The target is a YCII-related domain-containing protein from Ascomycota.

Target sequence: MSSSTSTAPLQEWLVIIPDFVGALDKRVAVRPKHIEGLKEDREDMWLWGGAMLEEPIQPGDTNPPKMKGSAMLIGAKTREEVIERVKKDIYVAEGVWDVSKIQIIPFRSALRKAL

Starting minibinder sequence: SKRRQFIGDASDDIKREIRGDILKEHPDIKKVFNKLYASVILELKVNKPEVLNLPKEELESIIREEFEKVLKEYLSQ

Structure prediction before any mutation:
Amino acid sequence: MSSSTSTAPLQEWLVIIPDFVGALDKRVAVRPKHIEGLKEDREDMWLWGGAMLEEPIQPGDTNPPKMKGSAMLIGAKTREEVIERVKKDIYVAEGVWDVSKIQIIPFRSALRKAL
Amino acid sequence: SKRRQFIGDASDDIKREIRGDILKEHPDIKKVFNKLYASVILELKVNKPEVLNLPKEELESIIREEFEKVLKEYLSQ
Repeated sequence: MSSSTSTAPLQEWLVIIPDFVGALDKRVAVRPKHIEGLKEDREDMWLWGGAMLEEPIQPGDTNPPKMKGSAMLIGAKTREEVIERVKKDIYVAEGVWDVSKIQIIPFRSALRKAL
Repeated sequence: SKRRQFIGDASDDIKREIRGDILKEHPDIKKVFNKLYASVILELKVNKPEVLNLPKEELESIIREEFEKVLKEYLSQ
């Protein structure tokens, strides 16, 4: 008989995943499906997220940003839940995220503001 | 070390070697190779993180053994 443990409180997990070298074009091409996947997840899972950059975006630059990975804050009950969701991401299937370099760090938010 | 990073470079080489061998025997799993390989790596980081610091030959052997198990399960569904 299986039992549910869904009453455990959500925790915050800081997740940092560098891309494979040379994955930028793949990342750009796959990004729409990646975003679709995030929208299908539990509403309280993706607390914030974005791309890590090789360099700051300059005003007036119309080139795609030089993205090198992802950083995000994930709401999940356990580290295992975070790992399970990362495994299923299109960025893993398409060879964008290098999970051999993943960091999953328990986190305690203190301040969040939009730029 | 000769301009190579330790674990990062060895990990890329290991993946390439395993992929080459596996796709020779199982070309039909080309589309899912990355997903299966990532599952093995993540399992090791969670359950046996110390393994990821082993010398290349030893690490490759362990990853290959674990990948063979994951592949066998995948092919049996």

All structures here are computed, not measured, so read every effect on binding as a prediction.

Problem: How would binding shift if the binder took on A38→L/K45→Y?

Solution: It would likely weaken. Both edits make helix 2 more hydrophobic, but neither this variant nor the starting design docks reliably, so contacts cannot explain the decline. The start remains the template, the best design so far.

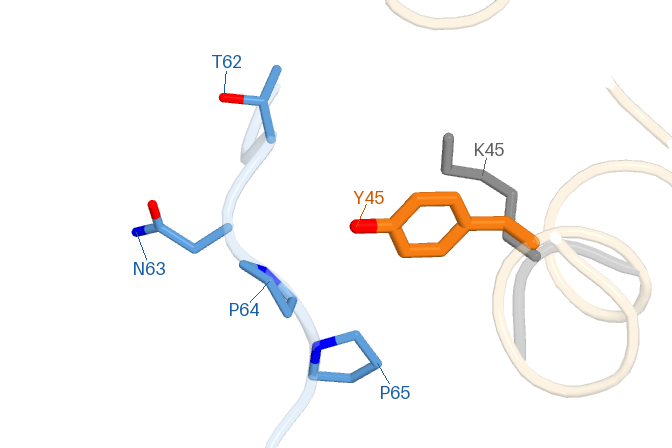
K45→Y in overlaid designs near target T62, N63, P64 and P65, with the old side chain gray, the new one orange and target residues blue. Dashes in these pictures mark polar contacts in a single prediction; the description keeps to bonds found in a majority of the models.

Problem: Does D12→L improve recognition of the target?

Solution: No, predicted recognition is about the same. Leucine replaces a negative charge on helix 1, but the binder still has no settled position. The edit is not kept.

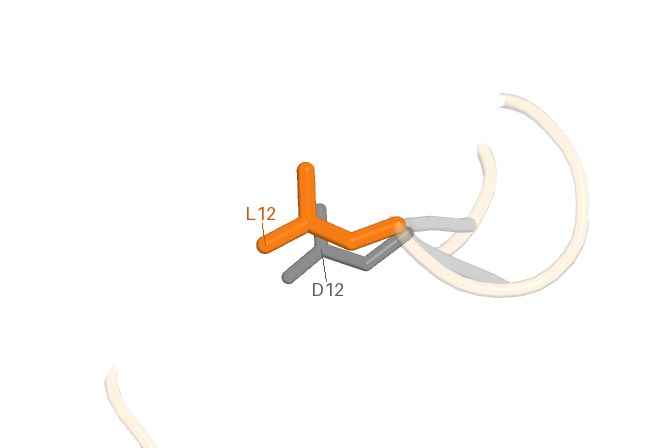
D12→L in overlaid designs, with no target residue close enough to draw.

Problem: Before N34→R/V46→E goes on an order sheet, does it hurt binding?

Solution: Yes, predicted binding suffers. Both edits add charge to helix 2. Docking stays uncertain, leaving no contacts to blame, and the template stands.

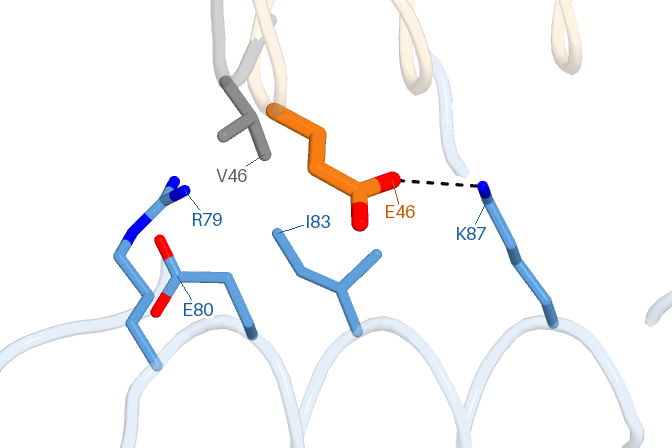
V46→E near target R79, E80, I83 and K87.

Problem: Does K35→P hurt binding?

Solution: No, it is predicted to help greatly. The binder now docks confidently, with P35 in helix 2 grazing target F20, V92 and A93. Such light contact hardly explains the gain; proline may constrain the backbone favorably, or remove a long, charged side chain from a nonpolar patch. This becomes the template.

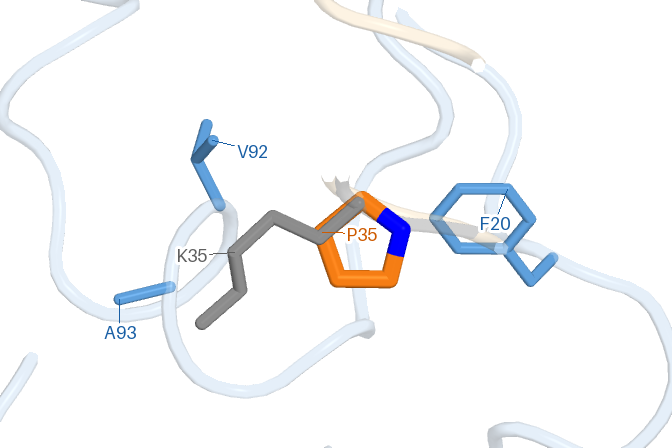
K35→P in overlaid designs near target F20, V92 and A93.

Problem: How would binding shift with I18→V/V46→M?

Solution: It would likely weaken. Position 18 in helix 1 makes no lasting contact either way, and M46 rests against target I83 as valine did. The binder moves, however. Its D12 meets target K101, R19 meets F20, and N34 hydrogen-bonds to the A93 backbone, while N34 leaves F20 and A38 leaves S100. Neither edit can be singled out, and both are dropped.

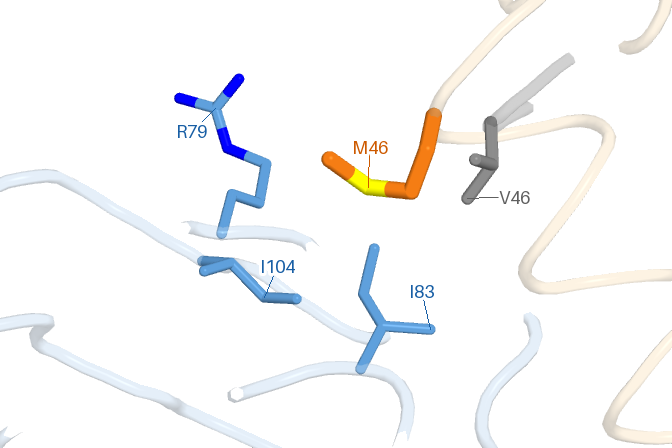
V46→M near target R79, I83 and I104.

Problem: Does A38→R/K45→I improve recognition?

Solution: No, predicted recognition worsens sharply, and reliable docking is lost. In the template, A38 sits against target S100 and K45 hydrogen-bonds to that residue's backbone. Arginine may be too large for alanine's place, and isoleucine's side chain cannot make the bond. The template stays.

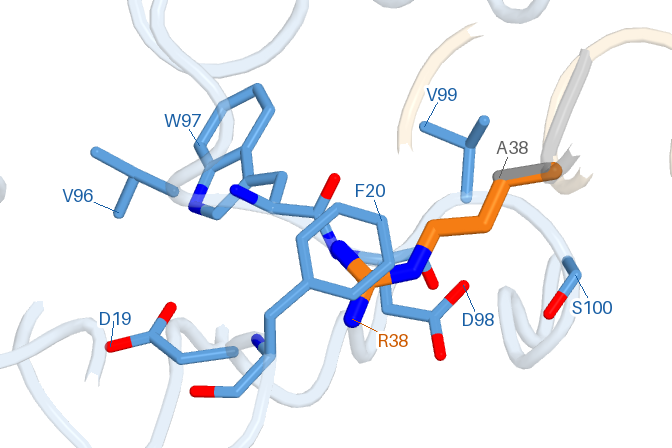
A38→R in overlaid designs near target F20, D98, V99 and S100.

Problem: Before D12→L is ordered on the P35 template, does it hurt binding?

Solution: Yes, predicted binding suffers. Neither aspartate nor leucine holds a steady contact with the target, so the interface offers no explanation. The edit is set aside.

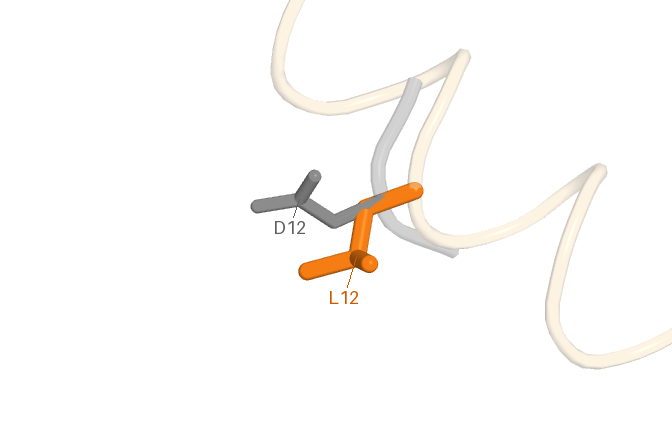
D12→L, with no target residue near enough to show.

Problem: Does D12→L/K45→F hurt binding?

Solution: No, it is predicted to help greatly. Position 45 trades its hydrogen bond to the target S100 backbone for packing against I83, I102 and I104, a hydrophobic cluster well suited to an aromatic ring. The binder shifts and helix 1 engages: L12 lies against target F20 and V21, K15 against F20, and the neighboring loop's D9 against V21, while S11 hydrogen-bonds to D98. Binder N34 loses F20, and A38 loses S100.

Since D12→L alone hurt this template, F45 appears necessary for the gain, perhaps by bringing L12 within reach of the target, though it is not tested alone. Both edits enter the template.

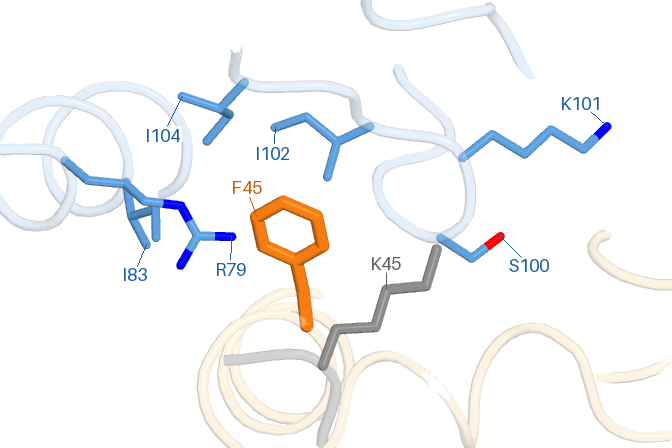
K45→F among target I83, S100, I102 and I104.

Problem: How would binding shift with K15→H/S39→A?

Solution: It would likely weaken. H15 still lies against target F20, and position 39 in helix 2 still just brushes K87. The losses are elsewhere, as binder D9 leaves V21 and F45 leaves I83, suggesting a slightly poorer fit. Neither edit is kept.

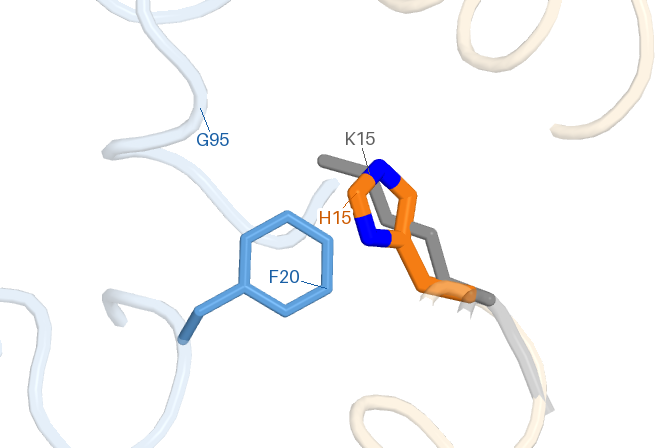
K15→H near target F20 and G95.

Problem: Does F6→H improve recognition?

Solution: No, predicted recognition is essentially unaffected. This loop position has no stable contact with either ring, which may be why the more polar one matters little. The template is unchanged.

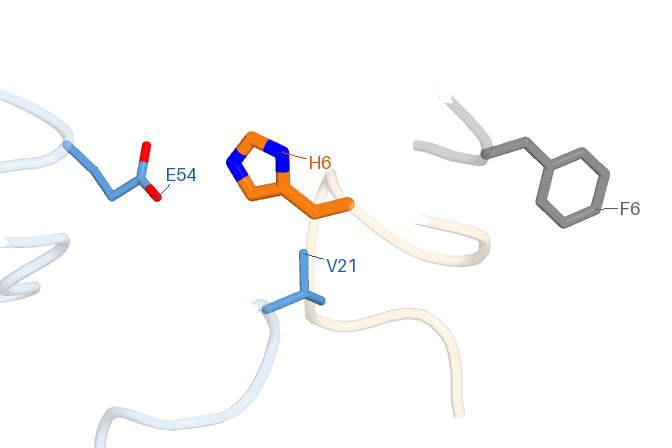
F6→H in overlaid designs near target V21 and E54.

Problem: Before L12→M/N34→H is ordered, does it hurt binding?

Solution: Yes, predicted binding suffers badly, and docking becomes uncertain. The pair alters two footholds: L12 on target F20 and V21, and N34, which rests on A93 and hydrogen-bonds to its backbone. Flexible methionine may fit less snugly, or histidine may not reproduce the amide's geometry. Both are dropped.

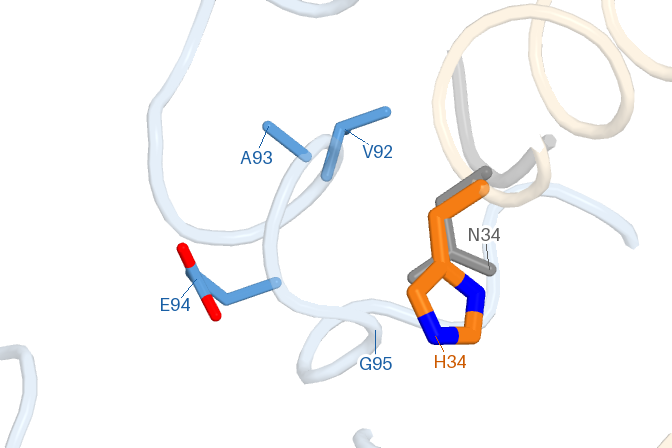
N34→H near target V92, A93, E94 and G95.

Problem: Does K15→Q hurt binding?

Solution: Yes, it is predicted to hurt greatly. Glutamine still touches target F20, but binder F45 loses I83, as in the variant carrying H15. Lysine's length or charge may help seat the binder, although the contacts do not account for so large a drop. K15 stays.

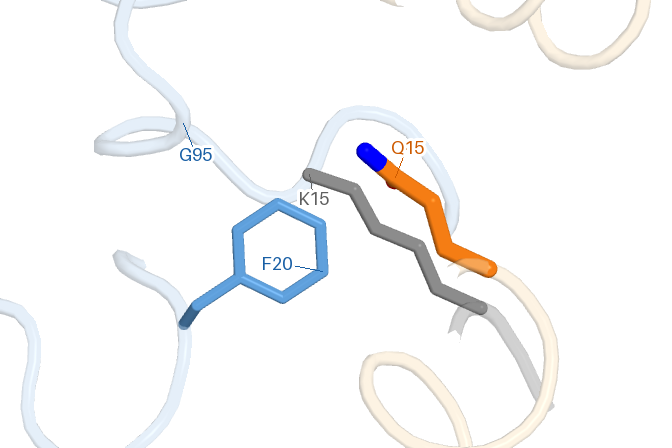
K15→Q near target F20 and G95.

Problem: How would binding shift with S11→P/L52→V?

Solution: It would likely weaken greatly. Proline lacks the hydroxyl with which S11 can bond to target D98, and only skims D98, S100 and K101. In helix 3, the shorter V52 gives up leucine's faint touch on S100. Binder F45 also moves off I83, I102 and I104 onto S100, and leaving that hydrophobic cluster plausibly explains much of the loss. The template holds.

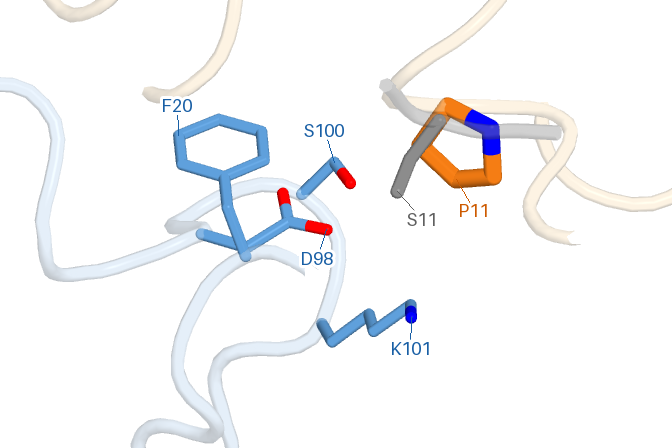
S11→P near target F20, D98, S100 and K101.

Problem: Does N34→Y/V46→E improve recognition?

Solution: No, predicted recognition worsens sharply, with no dependable docking. Bulky tyrosine replaces the asparagine bonded to target A93. Glutamate puts a charge where valine lightly touched R79 and I83, possibly unwelcome beside nonpolar I83 and acidic E80. Either could be responsible, and neither is kept.

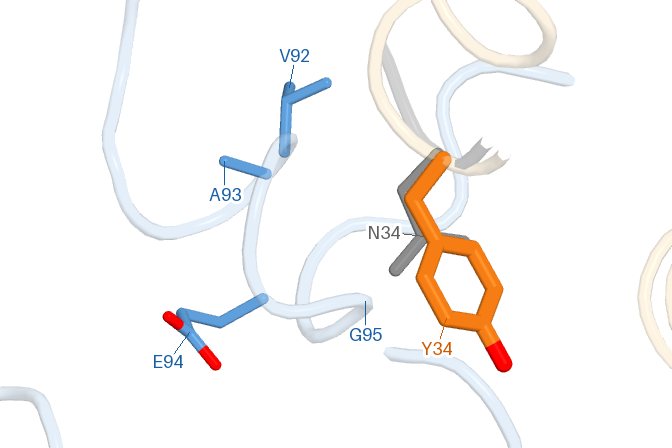
N34→Y in overlaid designs near target V92, A93, E94 and G95.

Problem: Before F6→H/V46→M is ordered, does it hurt binding?

Solution: No, it is predicted to help. H6 only grazes target V21, but the longer M46 lies against R79, E80 and I83, where valine made scant contact. Because F6→H alone was neutral on this template, methionine is the likelier contributor. It accompanied a decline earlier, with I18→V and before the binder shifted, so its benefit seems to depend on context. The pair joins the template.

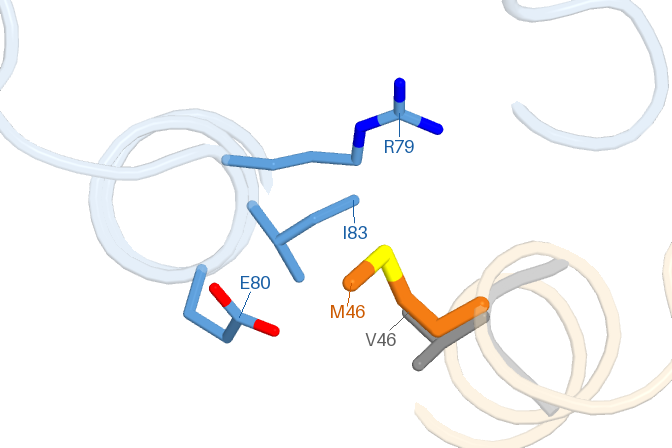
V46→M near target R79, E80 and I83.

Problem: Does I41→F hurt binding?

Solution: Yes, it is predicted to hurt greatly, and docking is no longer confident. I41 in helix 2 fits against target V99 and S100, where a larger, rigid ring probably lacks room. Isoleucine stays.

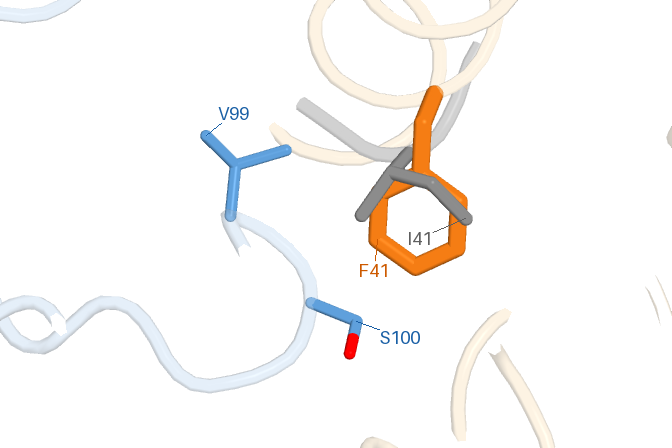
I41→F near target V99 and S100.

Problem: How would binding shift with S11→D/M46→S?

Solution: It would likely weaken greatly, leaving no reliable docking. Aspartate replaces a hydrogen-bond donor to target D98 with a like charge, while serine is probably too short to cover R79, E80 and I83 as methionine does. Their effects cannot be separated, and both are dropped.

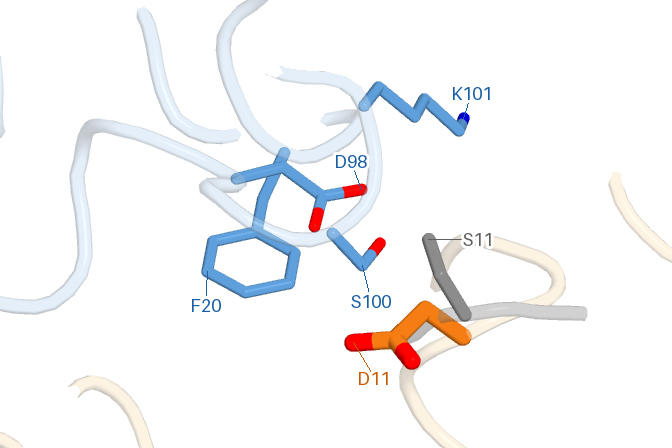
S11→D near target F20, D98, S100 and K101.

The best design overall carries F6→H/D12→L/K35→P/K45→F/V46→M. It has a confidently modeled interface and is predicted to bind far better than the start.

Final sequence: SKRRQHIGDASLDIKREIRGDILKEHPDIKKVFNPLYASVILELFMNKPEVLNLPKEELESIIREEFEKVLKEYLSQ

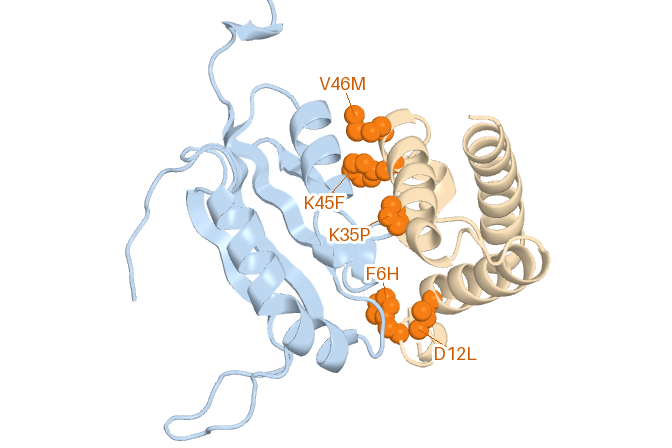
The final complex, with the target pale blue, the binder pale orange and side chains that differ from the start as orange spheres.

The predictions favor a hydrophobic face on binder helix 2. F45 covers target I83, I102 and I104; L42 meets I83, K87, V99 and I102; I41 fits against V99 and S100; and M46 extends to R79, E80 and I83. On the same helix they favor proline at 35 and asparagine at 34, both against target A93, with the asparagine bonding to its backbone.

Helix 1 supplies a second foothold. Once F45 is present, the models favor leucine at 12 on target F20 and V21, along with lysine at 15 on F20 and a small hydrogen-bond donor at 11 for D98. Binder D9 touches V21 and forms a salt bridge with K101, though it also sits near the like charge of D98.

The predictions argue most directly against phenylalanine at binder position 41 and glutamine at 15. With less certainty, since these edits came in pairs, they also disfavor replacing N34 or S11, enlarging A38, and putting an acidic or small polar side chain at 46.